# Side-chain preferences of a nanobody directed at an archaeal MoaD/ThiS family protein

A phenylalanine just ahead of the terminal pair of glycines was the most distinctive residue of the site on the target, an archaeal protein of the MoaD/ThiS family. Around it lay hydrophobic strand residues, loops and a few charged side chains. The structures described here were predicted, and each effect was obtained by comparing computed interfaces, so neither was measured.

Target sequence: MIRVTILNPERKVFEIENVKTIFDIMRVLGLNPDAYIAFIDGKPVPEDKKIEDNINVDLMQVFSGG

Starting nanobody: QVQLAESGGGLVQAGGSLRLSCAASGRTDGLFAMGWFRQAPGKERDFVAGIKIFSGRTYYADSVKGRFTITRDNYKNTLYLQMDSLKPEDTAVYYCKGYYWDDSRGEINEVWGQGTLVTVSS

In silico complex, binder last:
Amino acid sequence: MIRVTILNPERKVFEIENVKTIFDIMRVLGLNPDAYIAFIDGKPVPEDKKIEDNINVDLMQVFSGG
Amino acid sequence: QVQLAESGGGLVQAGGSLRLSCAASGRTDGLFAMGWFRQAPGKERDFVAGIKIFSGRTYYADSVKGRFTITRDNYKNTLYLQMDSLKPEDTAVYYCKGYYWDDSRGEINEVWGQGTLVTVSS
Repeated sequence: MIRVTILNPERKVFEIENVKTIFDIMRVLGLNPDAYIAFIDGKPVPEDKKIEDNINVDLMQVFSGG
Repeated sequence: QVQLAESGGGLVQAGGSLRLSCAASGRTDGLFAMGWFRQAPGKERDFVAGIKIFSGRTYYADSVKGRFTITRDNYKNTLYLQMDSLKPEDTAVYYCKGYYWDDSRGEINEVWGQGTLVTVSS
């Protein structure tokens, strides 16, 4: 189980399962990975980062694309 | 901590090209994303193009896809925007934006440049 916090524009928290990478998280939440940055332990991580269970991931929208 | 300075704006005829530069200085090792935004008179500041520094992935507003290209020179810490096939609708002040991690404060910071004016005449 992965706890995911979307930081902006409104803070939202999700708990999701059965994901292997940051890309998988983006897909499950319906987010464009090109427009977001993921953080683990306060540090930015690339989208293909493999993730383990029981971690927290923060997502920040950096590009609003249009 | 991080300072951004844009250059390369000017007057150009429709169909022409310009290349904008954004030089980053200061504590640039924490930068993780950069982008270009623009503000036309009487309008809100809109996203144009962005690049994620670690992955190199780019993202473009629909209105500029195929005409604009964002690139970055890691050694010079300089962001570029190549603007081709310019239209009068591209007339705006173009701003560079940076996102960086501030280790000393444990938080994400954002920084803007001063802007550079691009005028596209018909």

Residues are numbered sequentially along each chain, not by an antibody scheme. In the starting model, that phenylalanine, target F63, lay against binder A33, F47, Y59 and Y99. Binder F32 and I108 covered hydrophobic residues around target F39, while binder K52, R57 and D103 formed salt bridges with target E47, D34 and K43, respectively. Each step introduced one mutation into the reference, meaning the best design up to that point.

Step 1. Y99F removed the hydroxyl from a CDR3 tyrosine that rested against target M60, V62 and F63. Interaction with the target was predicted to be essentially unaffected, and the starting design remained the reference. The phenylalanine still met M60 and V62, though no longer F63, which suggested that the hydroxyl contributed little.

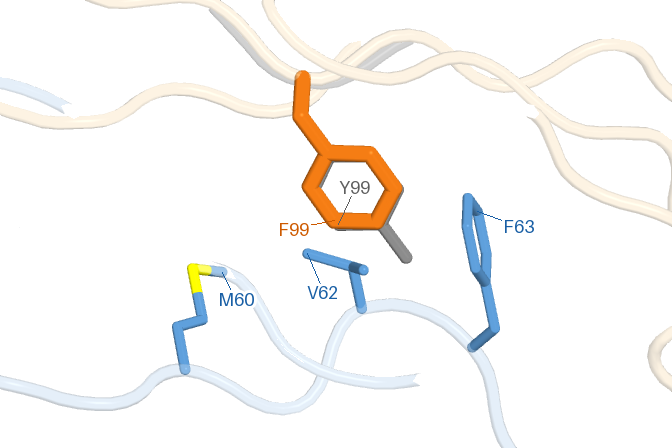
Y99F beside target M60, V62 and F63, with the old side chain in gray, the new one in orange and target residues in blue. The close-ups each come from a single predicted structure, whose polar contacts are dashed; only those that persist from model to model count as bonds in the text.

Step 2. K52F replaced a CDR2 lysine that hydrogen-bonded to the backbone of target P33 and Y36, touched D34 and I37, and paired with E47. The mutation was predicted to be detrimental to binding and was discarded. The model could not place this variant on the target with confidence. A likely cause was that a phenyl ring supplies neither the charge nor the hydrogen-bond donors of lysine.

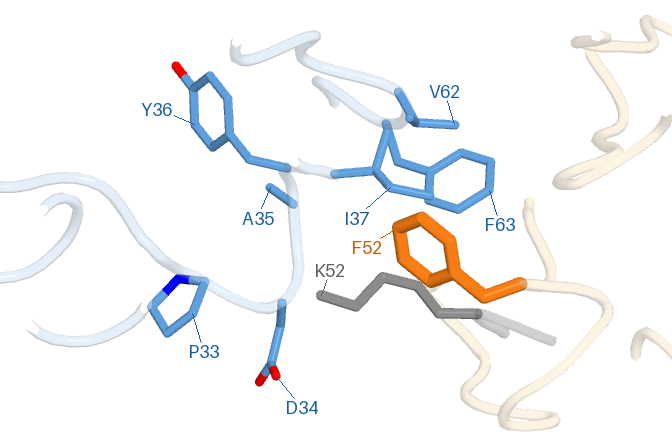
K52F with target residues P33 to I37, V62 and F63.

Step 3. I51V shortened a CDR2 residue that only grazed target F63. Predicted binding was about the same, so isoleucine stayed. Valine was equally peripheral, and two contacts elsewhere lapsed at no evident cost: binder Y59 with target A35, and binder W101 with target G42.

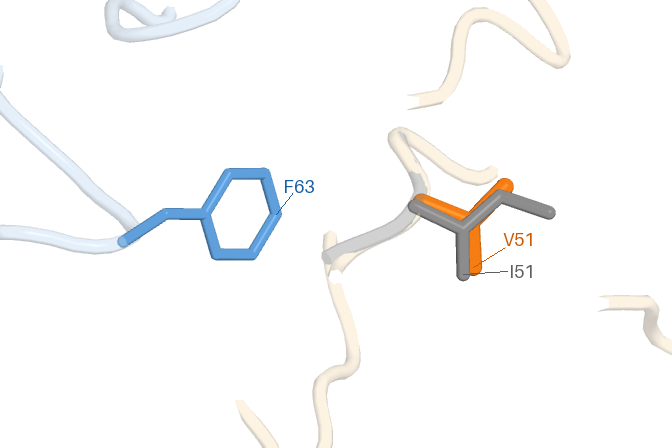
I51V near target F63.

Step 4. W101Q exchanged a CDR3 tryptophan lying against target G42 for glutamine. In short, the prediction was better binding, and this variant became the reference. The glutamine formed a hydrogen bond to the backbone of G42. Glycine offers mostly backbone to a partner, so an amide plausibly suited this loop better than a large ring did.

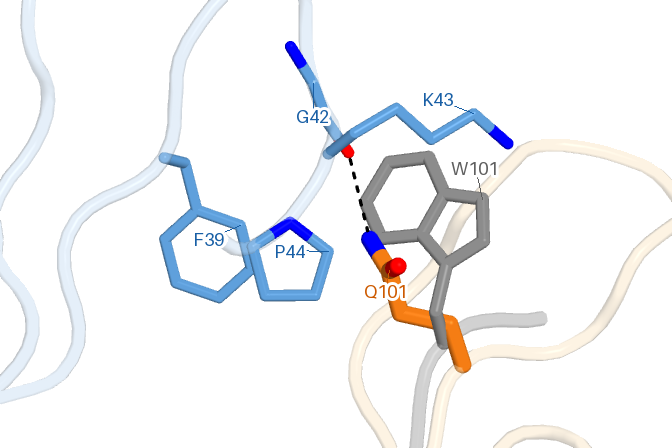
W101Q with target F39, G42, K43 and P44.

Step 5. G50M added a long side chain at a CDR2 position that had scarcely reached target F63. The modelled interaction was disfavoured, and glycine was retained. The methionine met target V62 and binder F32 gained target M60, but binder F47 lost target G65 and binder Y59 lost target A35. The added bulk may have displaced the target's C-terminal tail.

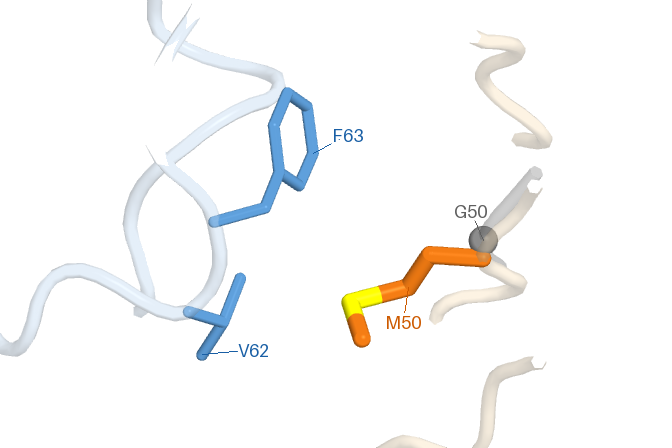
G50M beside target V62 and F63.

Step 6. E110I made a CDR3 glutamate on the fringe of target M60 hydrophobic. It was predicted to be neutral for binding and was not adopted. The isoleucine found no consistent partner, while binder F47 shifted from target G65 to S64. The position seemed too marginal for its charge to matter much.

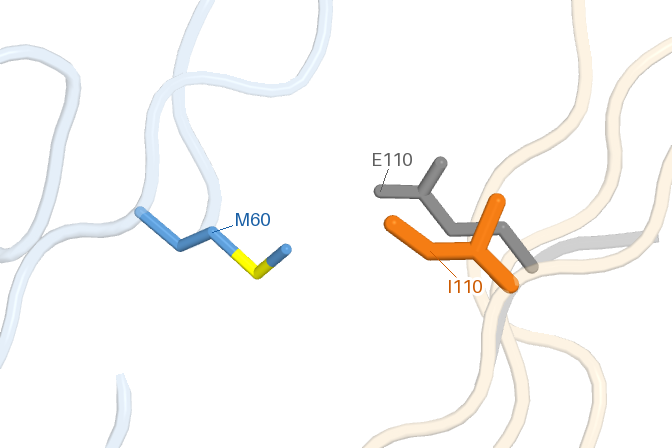
E110I near target M60.

Step 7. Y59K placed a lysine where a CDR2 tyrosine had leaned on target D34, A35 and F63. Computed binding improved, and the mutation was carried forward. The lysine kept all three partners, although binder F47 lost its contact with target G65. A positive charge near the acidic D34 may have helped, but no new salt bridge appeared and the contacts alone did not explain the gain.

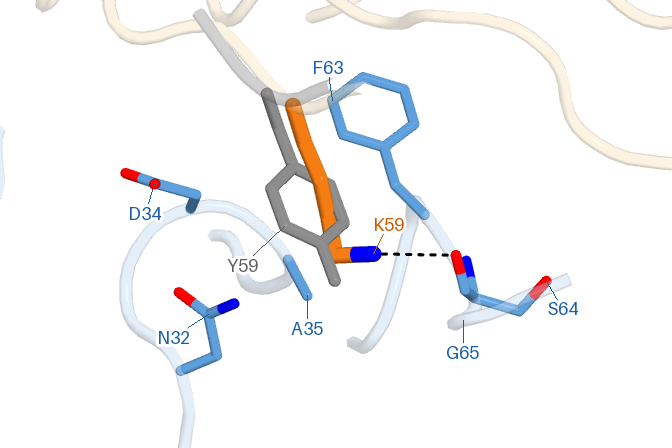
Y59K among target N32, D34, A35 and F63 to G65.

Step 8. T58K introduced another lysine next door, replacing a threonine in only faint contact with target D34. The expectation for binding was little or no change, and the reference stood. This lysine engaged D34 no more than threonine had, suggesting that extra positive charge in CDR2 was not sufficient by itself.

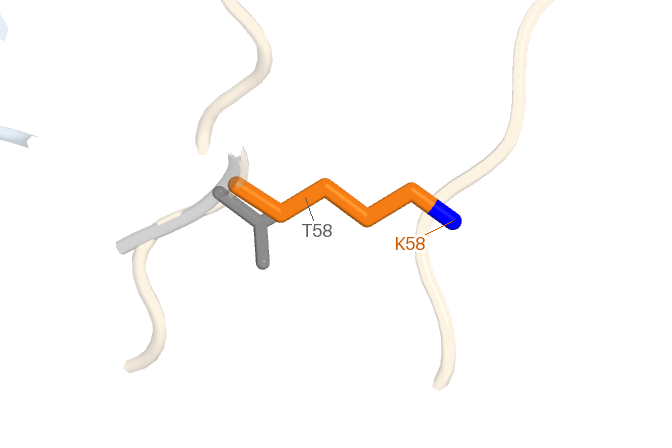
T58K, with no target residue close enough to be drawn.

Step 9. S55H enlarged a CDR2 serine at the edge of target E47. In the model, the strength of the interaction was about unchanged, so serine was kept. The histidine touched and hydrogen-bonded to target D48, binder K52 gained target F63, and binder F54 gained target V45 and P46. Why these additions brought no benefit was not apparent from the contacts.

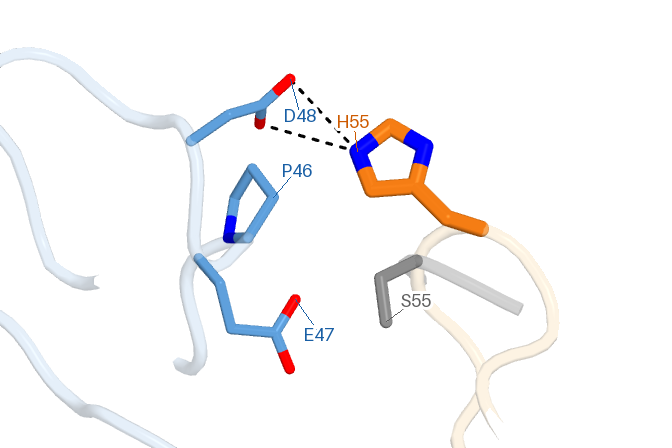
S55H with target P46, E47 and D48.

Step 10. G35L put a branched side chain on a CDR1 glycine that lay just within reach of target F63. Relative to the reference, it was predicted to harm binding and was dropped. The leucine pressed against F63, but binder Y99 lost a hydrogen bond to the backbone of target V62. As at binder position 50, glycine may have left room that the target's tail needed.

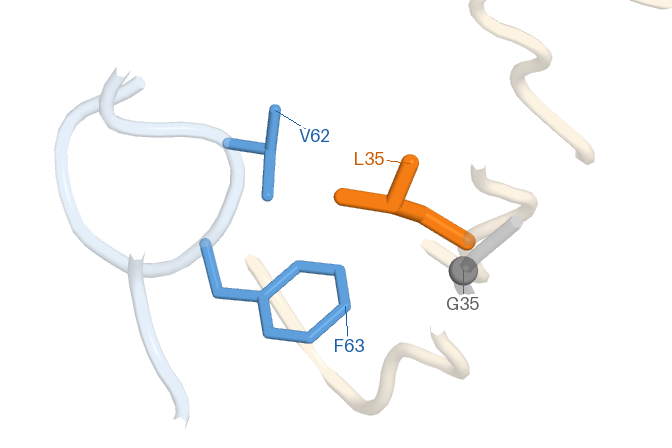
G35L beside target V62 and F63.

Step 11. I108M substituted a more flexible side chain for the CDR3 isoleucine covering target F39 and M60. Modelled binding was much the same, and isoleucine remained. Methionine covered the same pair, so the patch appeared to accept either hydrophobic residue. Elsewhere, binder A33 and Y99 gained contact with target F63, and the hydrogen bond from Y99 moved from the backbone of target V62 to that of F63.

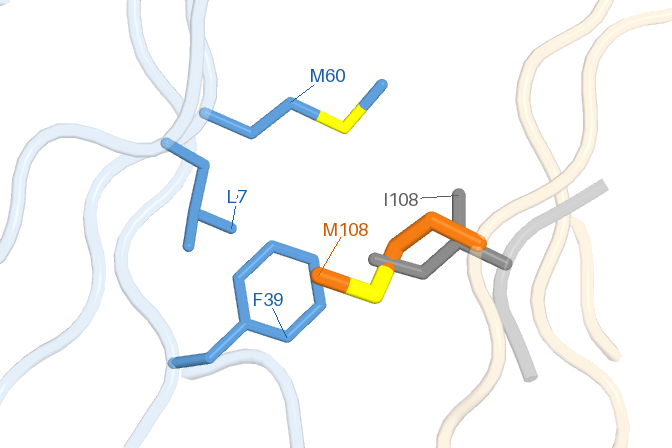
I108M with target L7, F39 and M60.

Step 12. F54L replaced the CDR2 phenylalanine that sat on target P44. The forecast was better binding, and the variant became the new reference. Leucine retained P44 and also reached target V45. Its smaller, branched side chain probably followed the contour of this proline-containing loop more closely than the flat ring had.

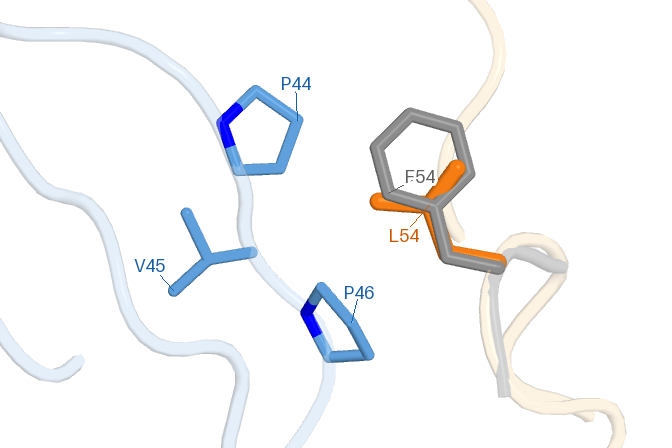
F54L along target P44, V45 and P46.

Step 13. Y99L changed the CDR3 tyrosine, which by then touched target M60 and V62 and hydrogen-bonded to the V62 backbone. Interaction with the target was predicted to be favoured, and leucine was adopted. It touched only V62, but binder A33 and K52 gained target F63, and binder framework residue D46 reached target G66. Since phenylalanine had been neutral here in an earlier background, removing the ring, more than the hydroxyl, may have let the tail settle against the binder.

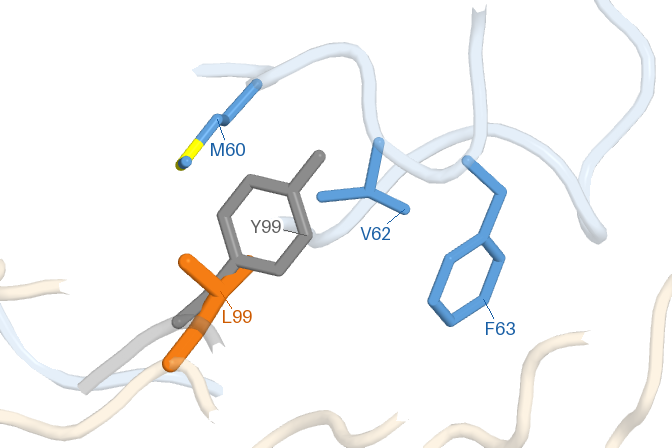
Y99L beside target M60, V62 and F63.

Step 14. Q101W restored the original tryptophan in place of the glutamine bonded to the backbone of target G42. It was predicted to be strongly detrimental to binding, so glutamine stayed. Tryptophan again lay against G42 without the hydrogen bond. The exchange had now favoured glutamine in both directions, supporting the inference that this loop needed a polar partner.

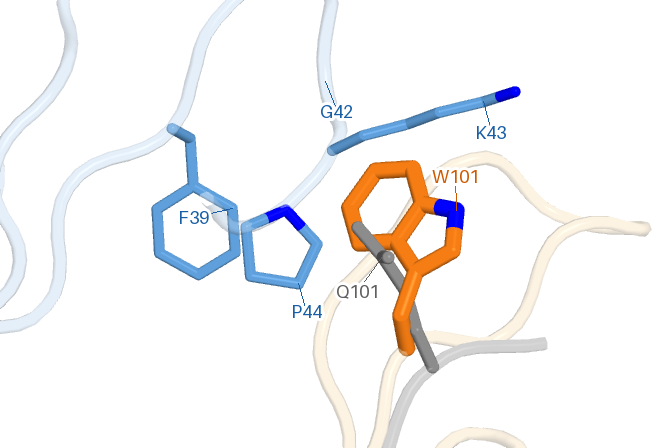
Q101W with target F39, G42, K43 and P44.

Step 15. A33T enlarged the CDR1 alanine in contact with target F63. Predicted binding was impaired, and alanine was retained. Threonine touched both V62 and F63 of the target, but binder D46 lost target G66, and binder K59 lost a hydrogen bond to the F63 backbone. Once more, extra bulk near F63 seemed to push the tail out of position.

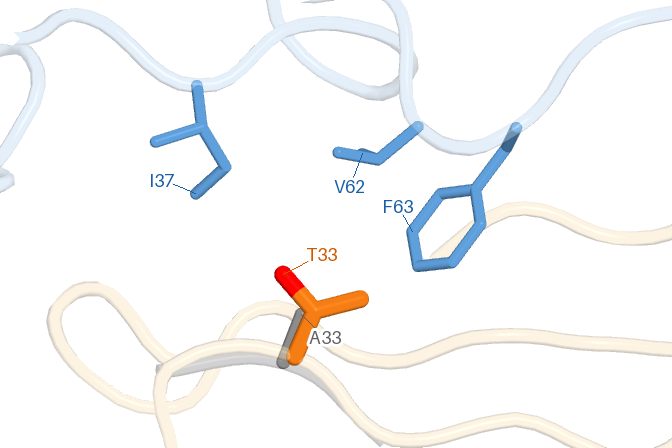
A33T near target I37, V62 and F63.

Step 16. K52R kept the charge of the CDR2 lysine that bonded to the backbone of target P33 and Y36, touched I37 and F63, and paired with E47. The prediction was far worse binding, and the reference was left as it was. Arginine kept I37, F63 and E47 and added a salt bridge and a backbone hydrogen bond with target D34. However, the bonds to P33 and Y36 disappeared, as did the contact of binder D46 with target G66. Together with K52F, this suggested that the fit of lysine's amino group to the backbone mattered beyond its charge.

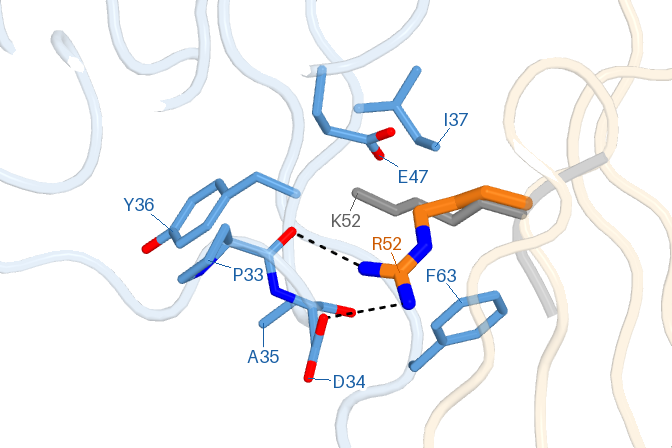
K52R with target residues P33 to I37, E47 and F63.

The best design overall was the reference established in step 13, carrying F54L, Y59K, Y99L and W101Q. Its predicted binding was far better than that of the starting nanobody, and its interface was modelled with confidence.

Final nanobody: QVQLAESGGGLVQAGGSLRLSCAASGRTDGLFAMGWFRQAPGKERDFVAGIKILSGRTKYADSVKGRFTITRDNYKNTLYLQMDSLKPEDTAVYYCKGLYQDDSRGEINEVWGQGTLVTVSS

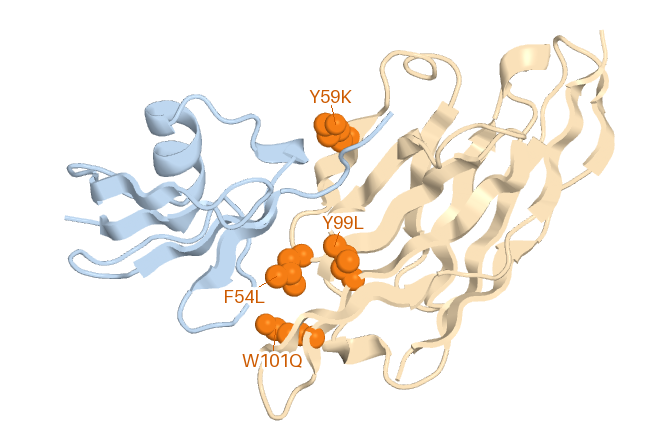
The whole final complex, with the target in pale blue, the binder in pale orange and the side chains that differ from the start as orange spheres.

Taken together, the predictions favoured a binder that left room for target F63 and the adjoining tail. This meant small residues at binder positions 33, 35 and 50, and leucine instead of an aromatic ring at 99, against target V62. Binder F47 and K59 also lined F63, with lysine preferred to tyrosine at 59. Hydrophobic cover came from binder L54 on target P44 to P46, and from isoleucine or methionine at 108 on target F39 and M60. Binder F32, on target I37, F39 and P44, and binder R57, paired with target D34, also belonged to the final interface, although like F47 they were never varied.

The strongest predicted preferences were for polar groups that reached the target's backbone: lysine at binder position 52 for target P33 and Y36, and glutamine at 101 for target G42. The models argued against phenylalanine or even arginine at 52, tryptophan at 101, and added bulk at the small positions around F63, while the substitutions tried at binder positions 51, 55, 58 and 110 made little difference.